Editing a minibinder against a DUF7344 domain-containing protein

The target is a DUF7344 domain-containing protein with this sequence: MIHTDSDSGPLSLDELFGLLAQRRRRYVLYELRDRDHVDVRELAVAIVARETNDPPDNVPEERIERVSIRLHHNDLPMLHDAKLLEYDERQGDVSASTYFELVEKYLEVAEEDEDGTSLS

The starting minibinder, 94 residues long, has this sequence: DEERELLRELFRAIRRQFERLIRRFRGRGVDIEFIFDDEDDEDEDGDEDVRMLSRFIFEFRLIRRMLERGGDESDLSLLLIQLHISLQQFAQQQ

Predicted complex (target, then binder):
Amino acid sequence: MIHTDSDSGPLSLDELFGLLAQRRRRYVLYELRDRDHVDVRELAVAIVARETNDPPDNVPEERIERVSIRLHHNDLPMLHDAKLLEYDERQGDVSASTYFELVEKYLEVAEEDEDGTSLS
Amino acid sequence: DEERELLRELFRAIRRQFERLIRRFRGRGVDIEFIFDDEDDEDEDGDEDVRMLSRFIFEFRLIRRMLERGGDESDLSLLLIQLHISLQQFAQQQ
């Protein structure tokens, strides 16, 4: 009997790791792990703060706008289509999906990779 | 155990491929330490080859760590094989 991964509509590990390979998408998912719901601007501020290692109050507005555009047009649709988050384009709202728990262990491992940086 | 030995051989082959690619990128003037910093934009603001290499390195490291934590060896082994094939194809184009 051949069976498929149909019970939750999950993406394959290959698809998941491809999504996680982009730093900005990892940062999106880290924020949703900590906050169930966030608007796109709040998300962009948090991402830029991580990228620049600046306090959220000091992140440049031009950078926030650039990241917001990329989130709206690329990263959030991809993550939504993969069922890792819910994205309301009209309201600009992002929330964790019911399937988010499935990826948390991979996020935890990816986050720990900051301690080791070699290929060894 | 035969399965573990196959995985070790695959890890070594993939690592050797990365080392060769990294040397070629350094020969082209690419600072490898900034590869992970240049993954901001998939829509052509950065060097696509650098983005692809960064993605392969990330995938390799994640798969390795998942296997170290006792992840599903069958699924992760298949991903390593696919990564190895993808790296060989990428390297041939470099």

All the structures and binding effects described here come from computation, and none has been measured.

The first design carries R61→H + L62→W, and predicted binding stays about where it is in the starting sequence, which remains the incumbent. Both positions lie on the binder's third helix. Histidine gives up the arginine's salt bridge to target D113 but finds the backbone of target S118, while tryptophan keeps the leucine's contacts with target F17 and V109 and also reaches Y106. The binder shifts, and the gains and losses may simply cancel.

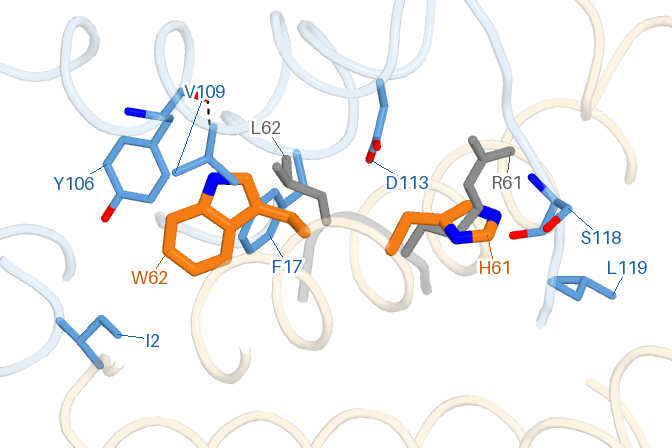
L62→W and R61→H, with old side chains in gray, new ones in orange, and target residues including F17, Y106, D113 and S118 in blue. These views use one predicted model apiece and draw its polar contacts as dashes; the text follows the consensus of the predictions, so the two can differ.

With R65→E + D75→L, the modelled interface deteriorates sharply. In the incumbent, R65 on helix 3 lies against target V109 and pairs with target D113, and D75 on helix 4 touches target L13. The edited binder cannot be placed reliably, so there are no new contacts to read. Glutamate facing an aspartate is a likely source of repulsion, although the two edits are not separated.

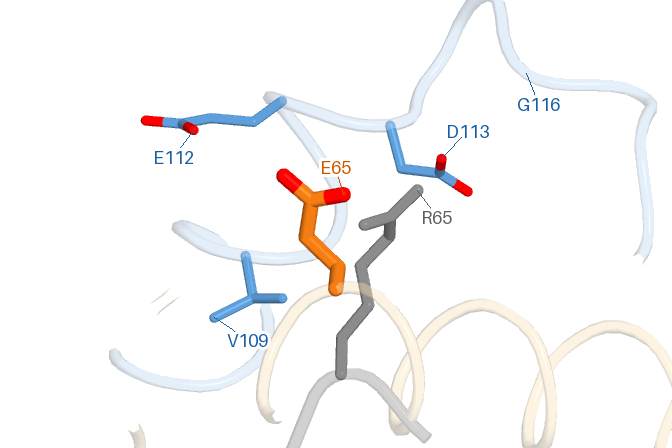
R65→E beside target V109, E112, D113 and G116.

R55→T + R65→L is predicted to weaken binding. Threonine at 55, on helix 3, still meets target A21 but no longer reaches G18. Leucine at 65 stays against target V109 and D113, yet has no charge with which to form the salt bridge. It seems to stand in only for the hydrocarbon stem of arginine, though the shorter side chain at 55 may share the blame.

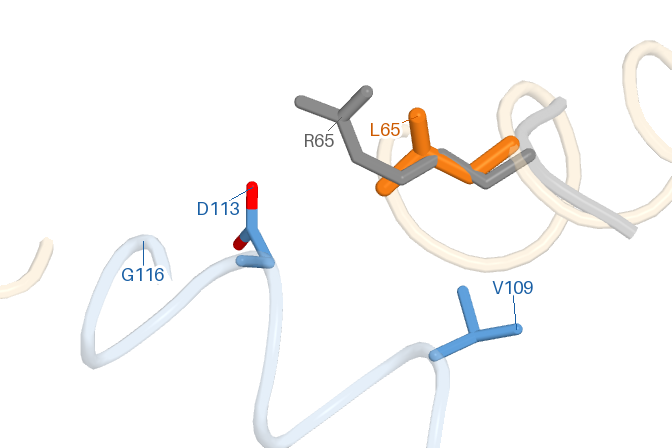
R65→L with target V109, D113 and G116.

The next design, R15→E + R69→L, is predicted to impair binding. R15 on helix 1 only grazes the target's tail, and glutamate makes no lasting contact. On helix 3, R69 rests on target V109 and pairs with target E112, whereas leucine just brushes the valine. The binder moves, and its R65 loses the bridge to target D113. Both edits remove positive charge, which plausibly matters near this acidic stretch.

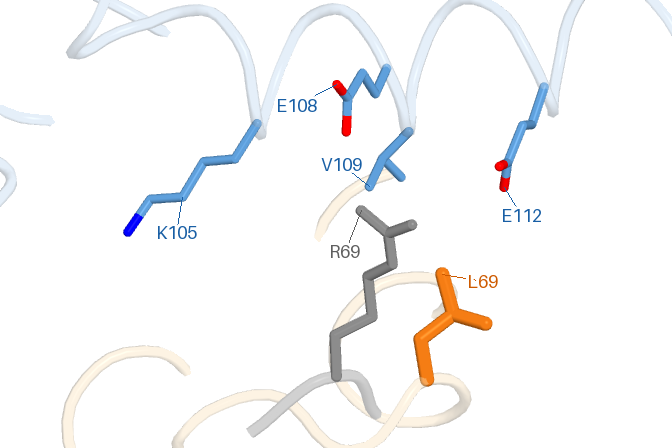
R69→L near target K105, E108, V109 and E112.

F18→S + D45→N leaves the modelled interface about as good as before, and neither edit is kept. F18 on helix 1 lies against target L119, which the small serine hardly reaches. Loop position 45 has no stable contact with either side chain, and binder M66 picks up target K105. The aromatic contact with the target's tail therefore looks dispensable here.

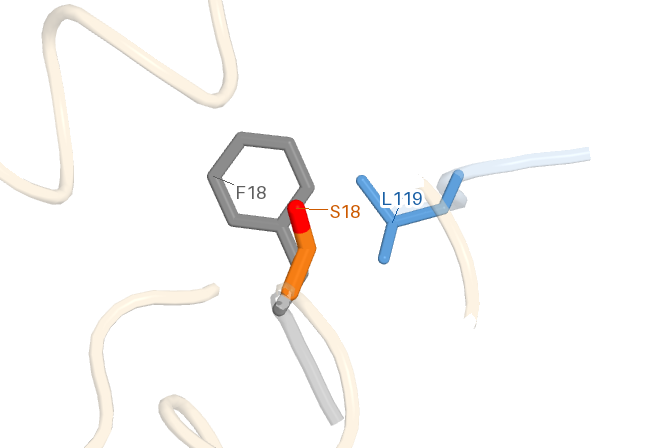
F18→S next to target L119.

For L62→Y + R65→Y, the prediction is much weaker binding. The original helix 3 residues together cover target F17, V109 and D113, and with two tyrosines the binder finds no dependable placement. Position 62 has already accommodated tryptophan, so bulk there is a poor explanation by itself. Losing the charge at 65, burying a hydroxyl at 62 or crowding two rings together could each contribute.

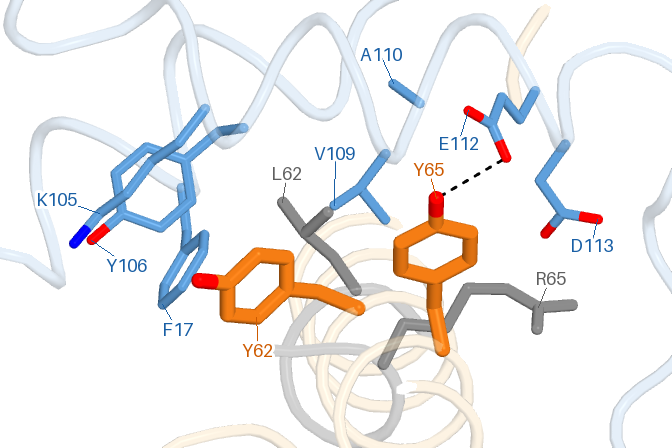
L62→Y and R65→Y among target residues including F17, Y106, V109 and D113.

The modelled interface deteriorates with R15→I + E39→D. Isoleucine loses the arginine's glancing contact with the target's tail. In the binder's loop, E39 lies along target R23, but aspartate, with the same charge and one methylene less, does not hold that contact. Binder F58 also loses target A110. Shorter reach at 39 may matter, although a cost from replacing R15 cannot be excluded.

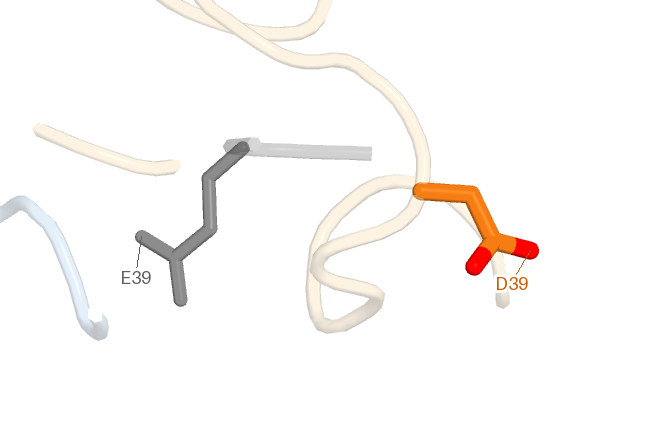
E39→D, with the old binder laid onto the new pose and no target residue near enough to draw.

F36→V + R61→K makes no real difference to predicted binding, so the incumbent stands. Position 36 on helix 2 has no regular partner before or after. Lysine at 61 keeps the charge but only skims target D113, and the binder shifts. Its R65 gains a bridge to target E112 as its D41 loses one to target R70, which may amount to an even trade.

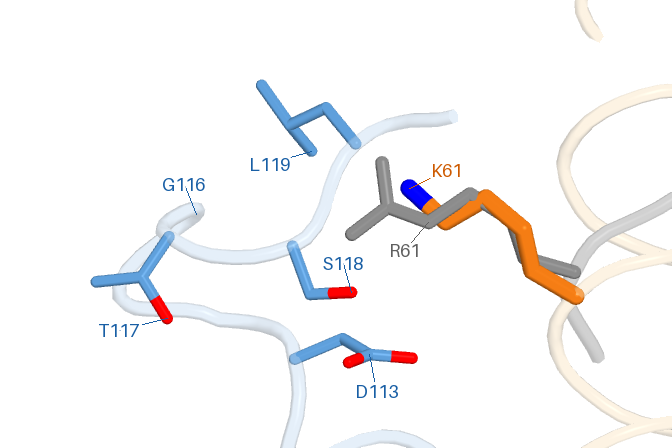
R61→K with target D113 and the tail from G116 to L119.

Predicted binding is essentially unchanged by D41→S + L79→V, and the design is set aside. Serine drops the loop's salt bridge from position 41 to target R70, while binder R65 gains one to target E112. On helix 4, valine touches the same target residues as leucine, L13, D14 and F17, so a smaller hydrophobic side chain appears adequate in this setting.

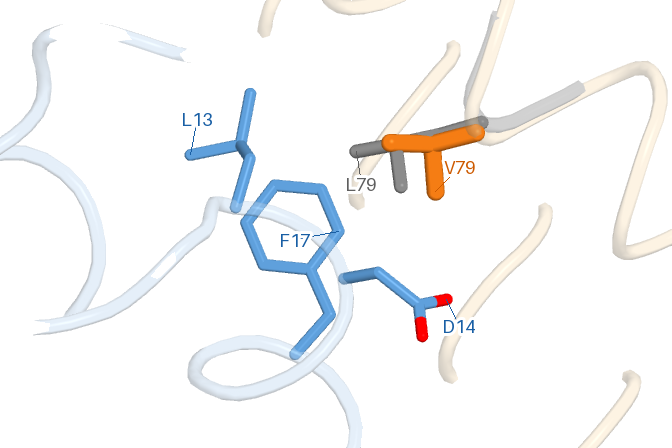
L79→V against target L13, D14 and F17.

With D43→N + L79→M, the modelled interface holds level, and the starting sequence is still the incumbent. Loop residue 43 only brushes target R70 in either form. The flexible methionine keeps target F17 and exchanges L13 and D14 for Y106. Once more binder D41 parts from target R70 while binder R65 pairs with target E112, with no evident net effect.

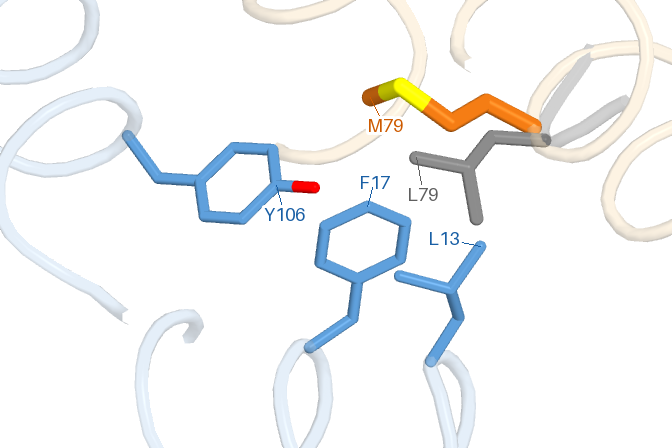
L79→M with target L13, F17 and Y106, the old binder laid onto the new pose.

E42→M + E59→M is predicted to strengthen binding, and this design becomes the incumbent. In the loop, E42 has a salt bridge to target R25 and a hydrogen bond to target N74, and methionine loses both. At 59 on helix 3, methionine takes over the glutamate's contact with target F17, and binder R55 and F58 now meet that ring too. Replacing a carboxylate beside an aromatic ring with a nonpolar group is the likeliest benefit. However, binder E44 also gains a bridge to target R70, and neither edit is tested alone.

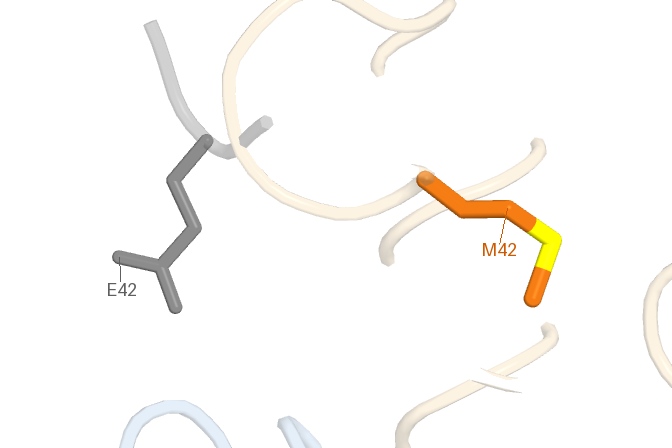
E42→M, with the old binder laid onto the new pose and no target residue within drawing range.

On that background, E39→Y + F60→Y improves the modelled interface, and both edits are carried forward. In the incumbent, E39 pairs with target R26 but also sits near the like charge of target E114. Tyrosine removes both interactions, and a backbone hydrogen bond links it to target Q22. Nearby, binder D37 and D41 gain backbone hydrogen bonds with target R23 and Q22, and the loop's salt bridges rearrange. Position 60 on helix 3 has no stable contact either way, so a better seated loop is the more plausible cause.

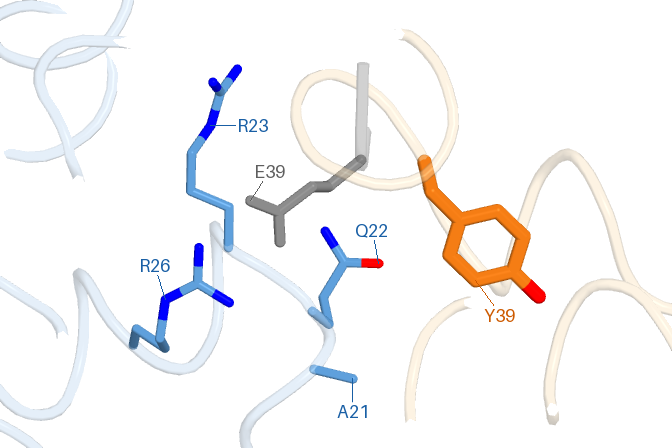
E39→Y beside target A21, Q22, R23 and R26.

I57→P + L79→V is predicted to impair binding severely. In the incumbent, I57 only grazes target L119, while L79 sits against target L13, F17 and Y106. No trustworthy arrangement emerges for the edited complex. Valine at 79 is tolerated in an earlier design, albeit on another background, so suspicion falls on proline. It lacks the amide hydrogen a helix needs and could distort helix 3, which carries much of the interface.

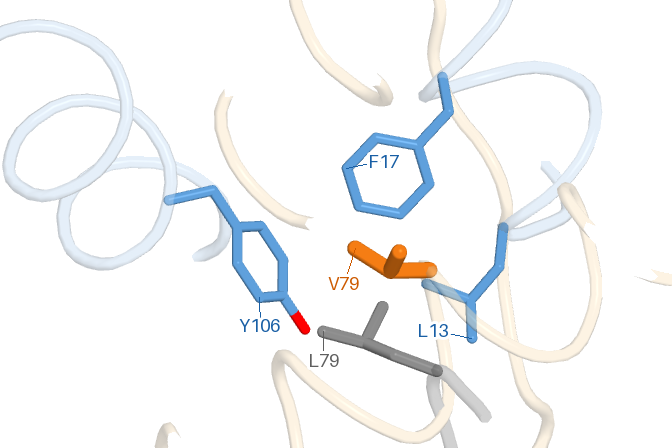
L79→V with target L13, F17 and Y106, the variant laid onto the earlier design's pose.

The pair D37→A + R55→K has little effect on predicted binding and is not adopted. R55 now forms a salt bridge with target D14, hydrogen bonds to its backbone and touches target F17 and G18. Lysine preserves all of this except the hydrogen bond. Alanine at 37 on helix 2 keeps only a faint contact with target R23, and the loop loses bridges to target R25 and R70. The contacts do not explain why these losses cost so little.

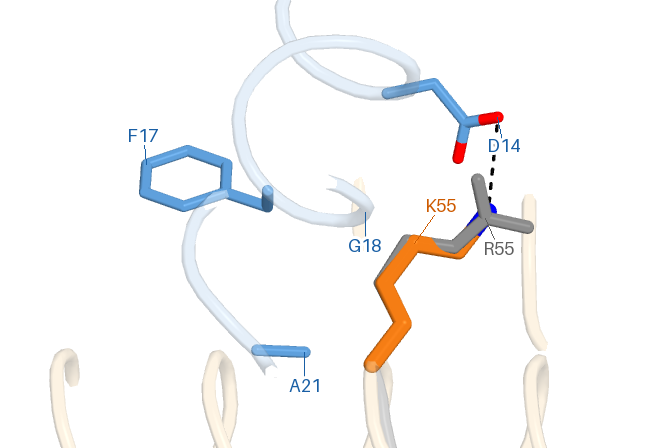
R55→K with target D14, F17, G18 and A21.

With R55→D + L78→R, the modelled interface deteriorates greatly. Aspartate at 55 loses target D14, F17 and G18 and touches only A21. On helix 4, arginine replaces a leucine that skims target L13, and makes its own bridge to target D14. Even so, the binder shifts and loses hydrogen bonds with target Q22 and R23. A long, positive side chain at 55 seems preferred, which would fit the lysine and threonine designs as well.

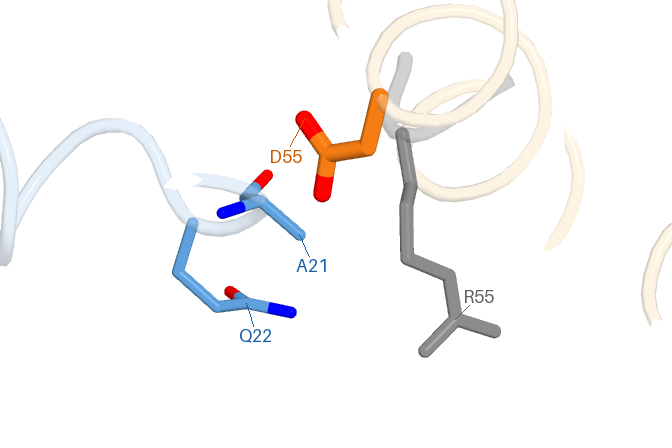
R55→D near target A21 and Q22, the old binder laid onto the new pose.

M59→I + R65→L is predicted to weaken binding considerably. Isoleucine still meets target F17, but binder R55 loses that ring. Leucine at 65 stays against target V109 while giving up salt bridges to both E112 and D113. Every design that replaces R65 fares worse, which points to the lost charge, although always alongside a second edit. Here the beta-branched isoleucine may also suit the helix less well than methionine.

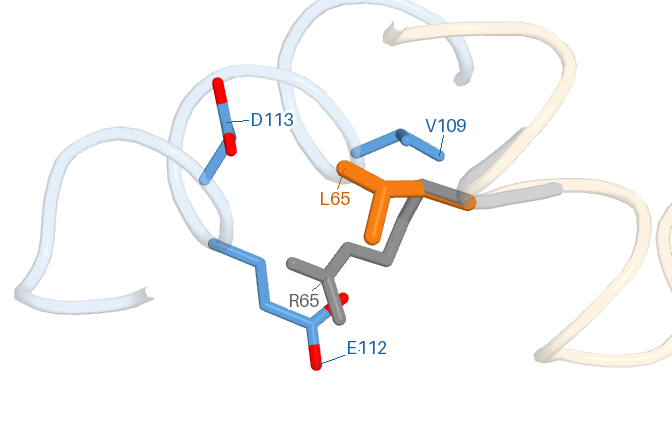
R65→L facing target V109, E112 and D113.

A large predicted weakening of binding follows F58→I + R64→H, both on helix 3. F58 nestles among target F17, L20, A21, R26 and A110, and isoleucine retains only A21. Histidine at 64 loses the arginine's contact with target S120, and binder L62 comes away from target Y106. The underfilled pocket at 58 is probably the larger cost, since isoleucine lacks the ring's reach and broad face.

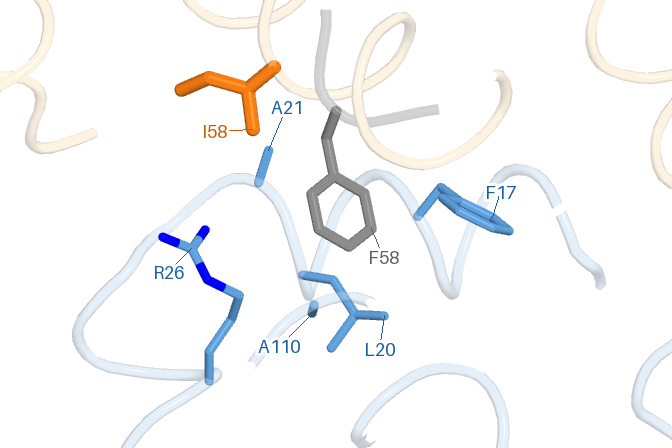
F58→I among target F17, L20, A21, R26 and A110.

L10→F + Q82→R is predicted to improve binding, and the design takes over as incumbent. Position 10 on helix 1 makes no lasting contact with the target in either form. On helix 4, arginine keeps the glutamine's contacts with target L13 and D14 and adds a salt bridge to the aspartate. Elsewhere, binder F36, Y60 and R61 gain contacts with the target's C-terminal stretch, while R65 loses its bridge to target E112. The new charge pair is the most direct explanation, but an indirect effect of F10 remains possible.

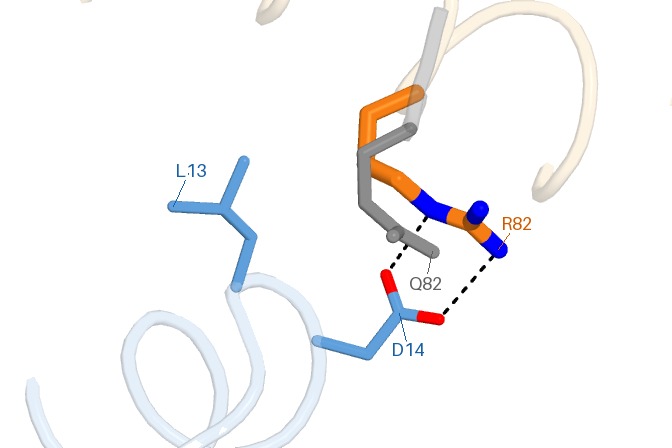
Q82→R beside target L13 and D14.

This design is the best overall, combining L10→F + E39→Y + E42→M + E59→M + F60→Y + Q82→R. Its interface is modelled with confidence, and it is predicted to bind far better than the starting design. Its sequence is: DEERELLREFFRAIRRQFERLIRRFRGRGVDIEFIFDDYDDMDEDGDEDVRMLSRFIFMYRLIRRMLERGGDESDLSLLLIRLHISLQQFAQQQ

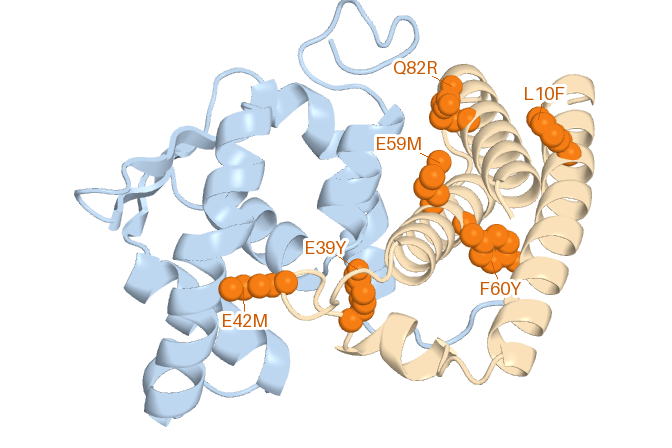
The whole final complex, with the target in pale blue, the binder in pale orange and the side chains that differ from the start as orange spheres.

For this target, the predictions favor a hydrophobic center on helices 3 and 4, built around target F17, Y106 and V109. On the binder, that means an aromatic ring at 58, methionine in preference to glutamate or perhaps isoleucine at 59, and nonpolar side chains at 62 and 79, where size has some latitude. Around the center they favor long, positive side chains: R65 and R69 facing target D113 and E112, and R82 with arginine or lysine at 55 near target D14. Binder position 61 is more forgiving.

The binder's loop is best left largely acidic opposite target R24, R25 and R70, although individual bridges appear exchangeable and the best design is uncharged at 39 and 42. The predictions argue against removing the positive charge at 55, 65 or 69, shrinking the ring at 58, or putting proline into helix 3. Because the edits all come in pairs, each of these preferences is an inference from the modelled contacts and the pattern across designs.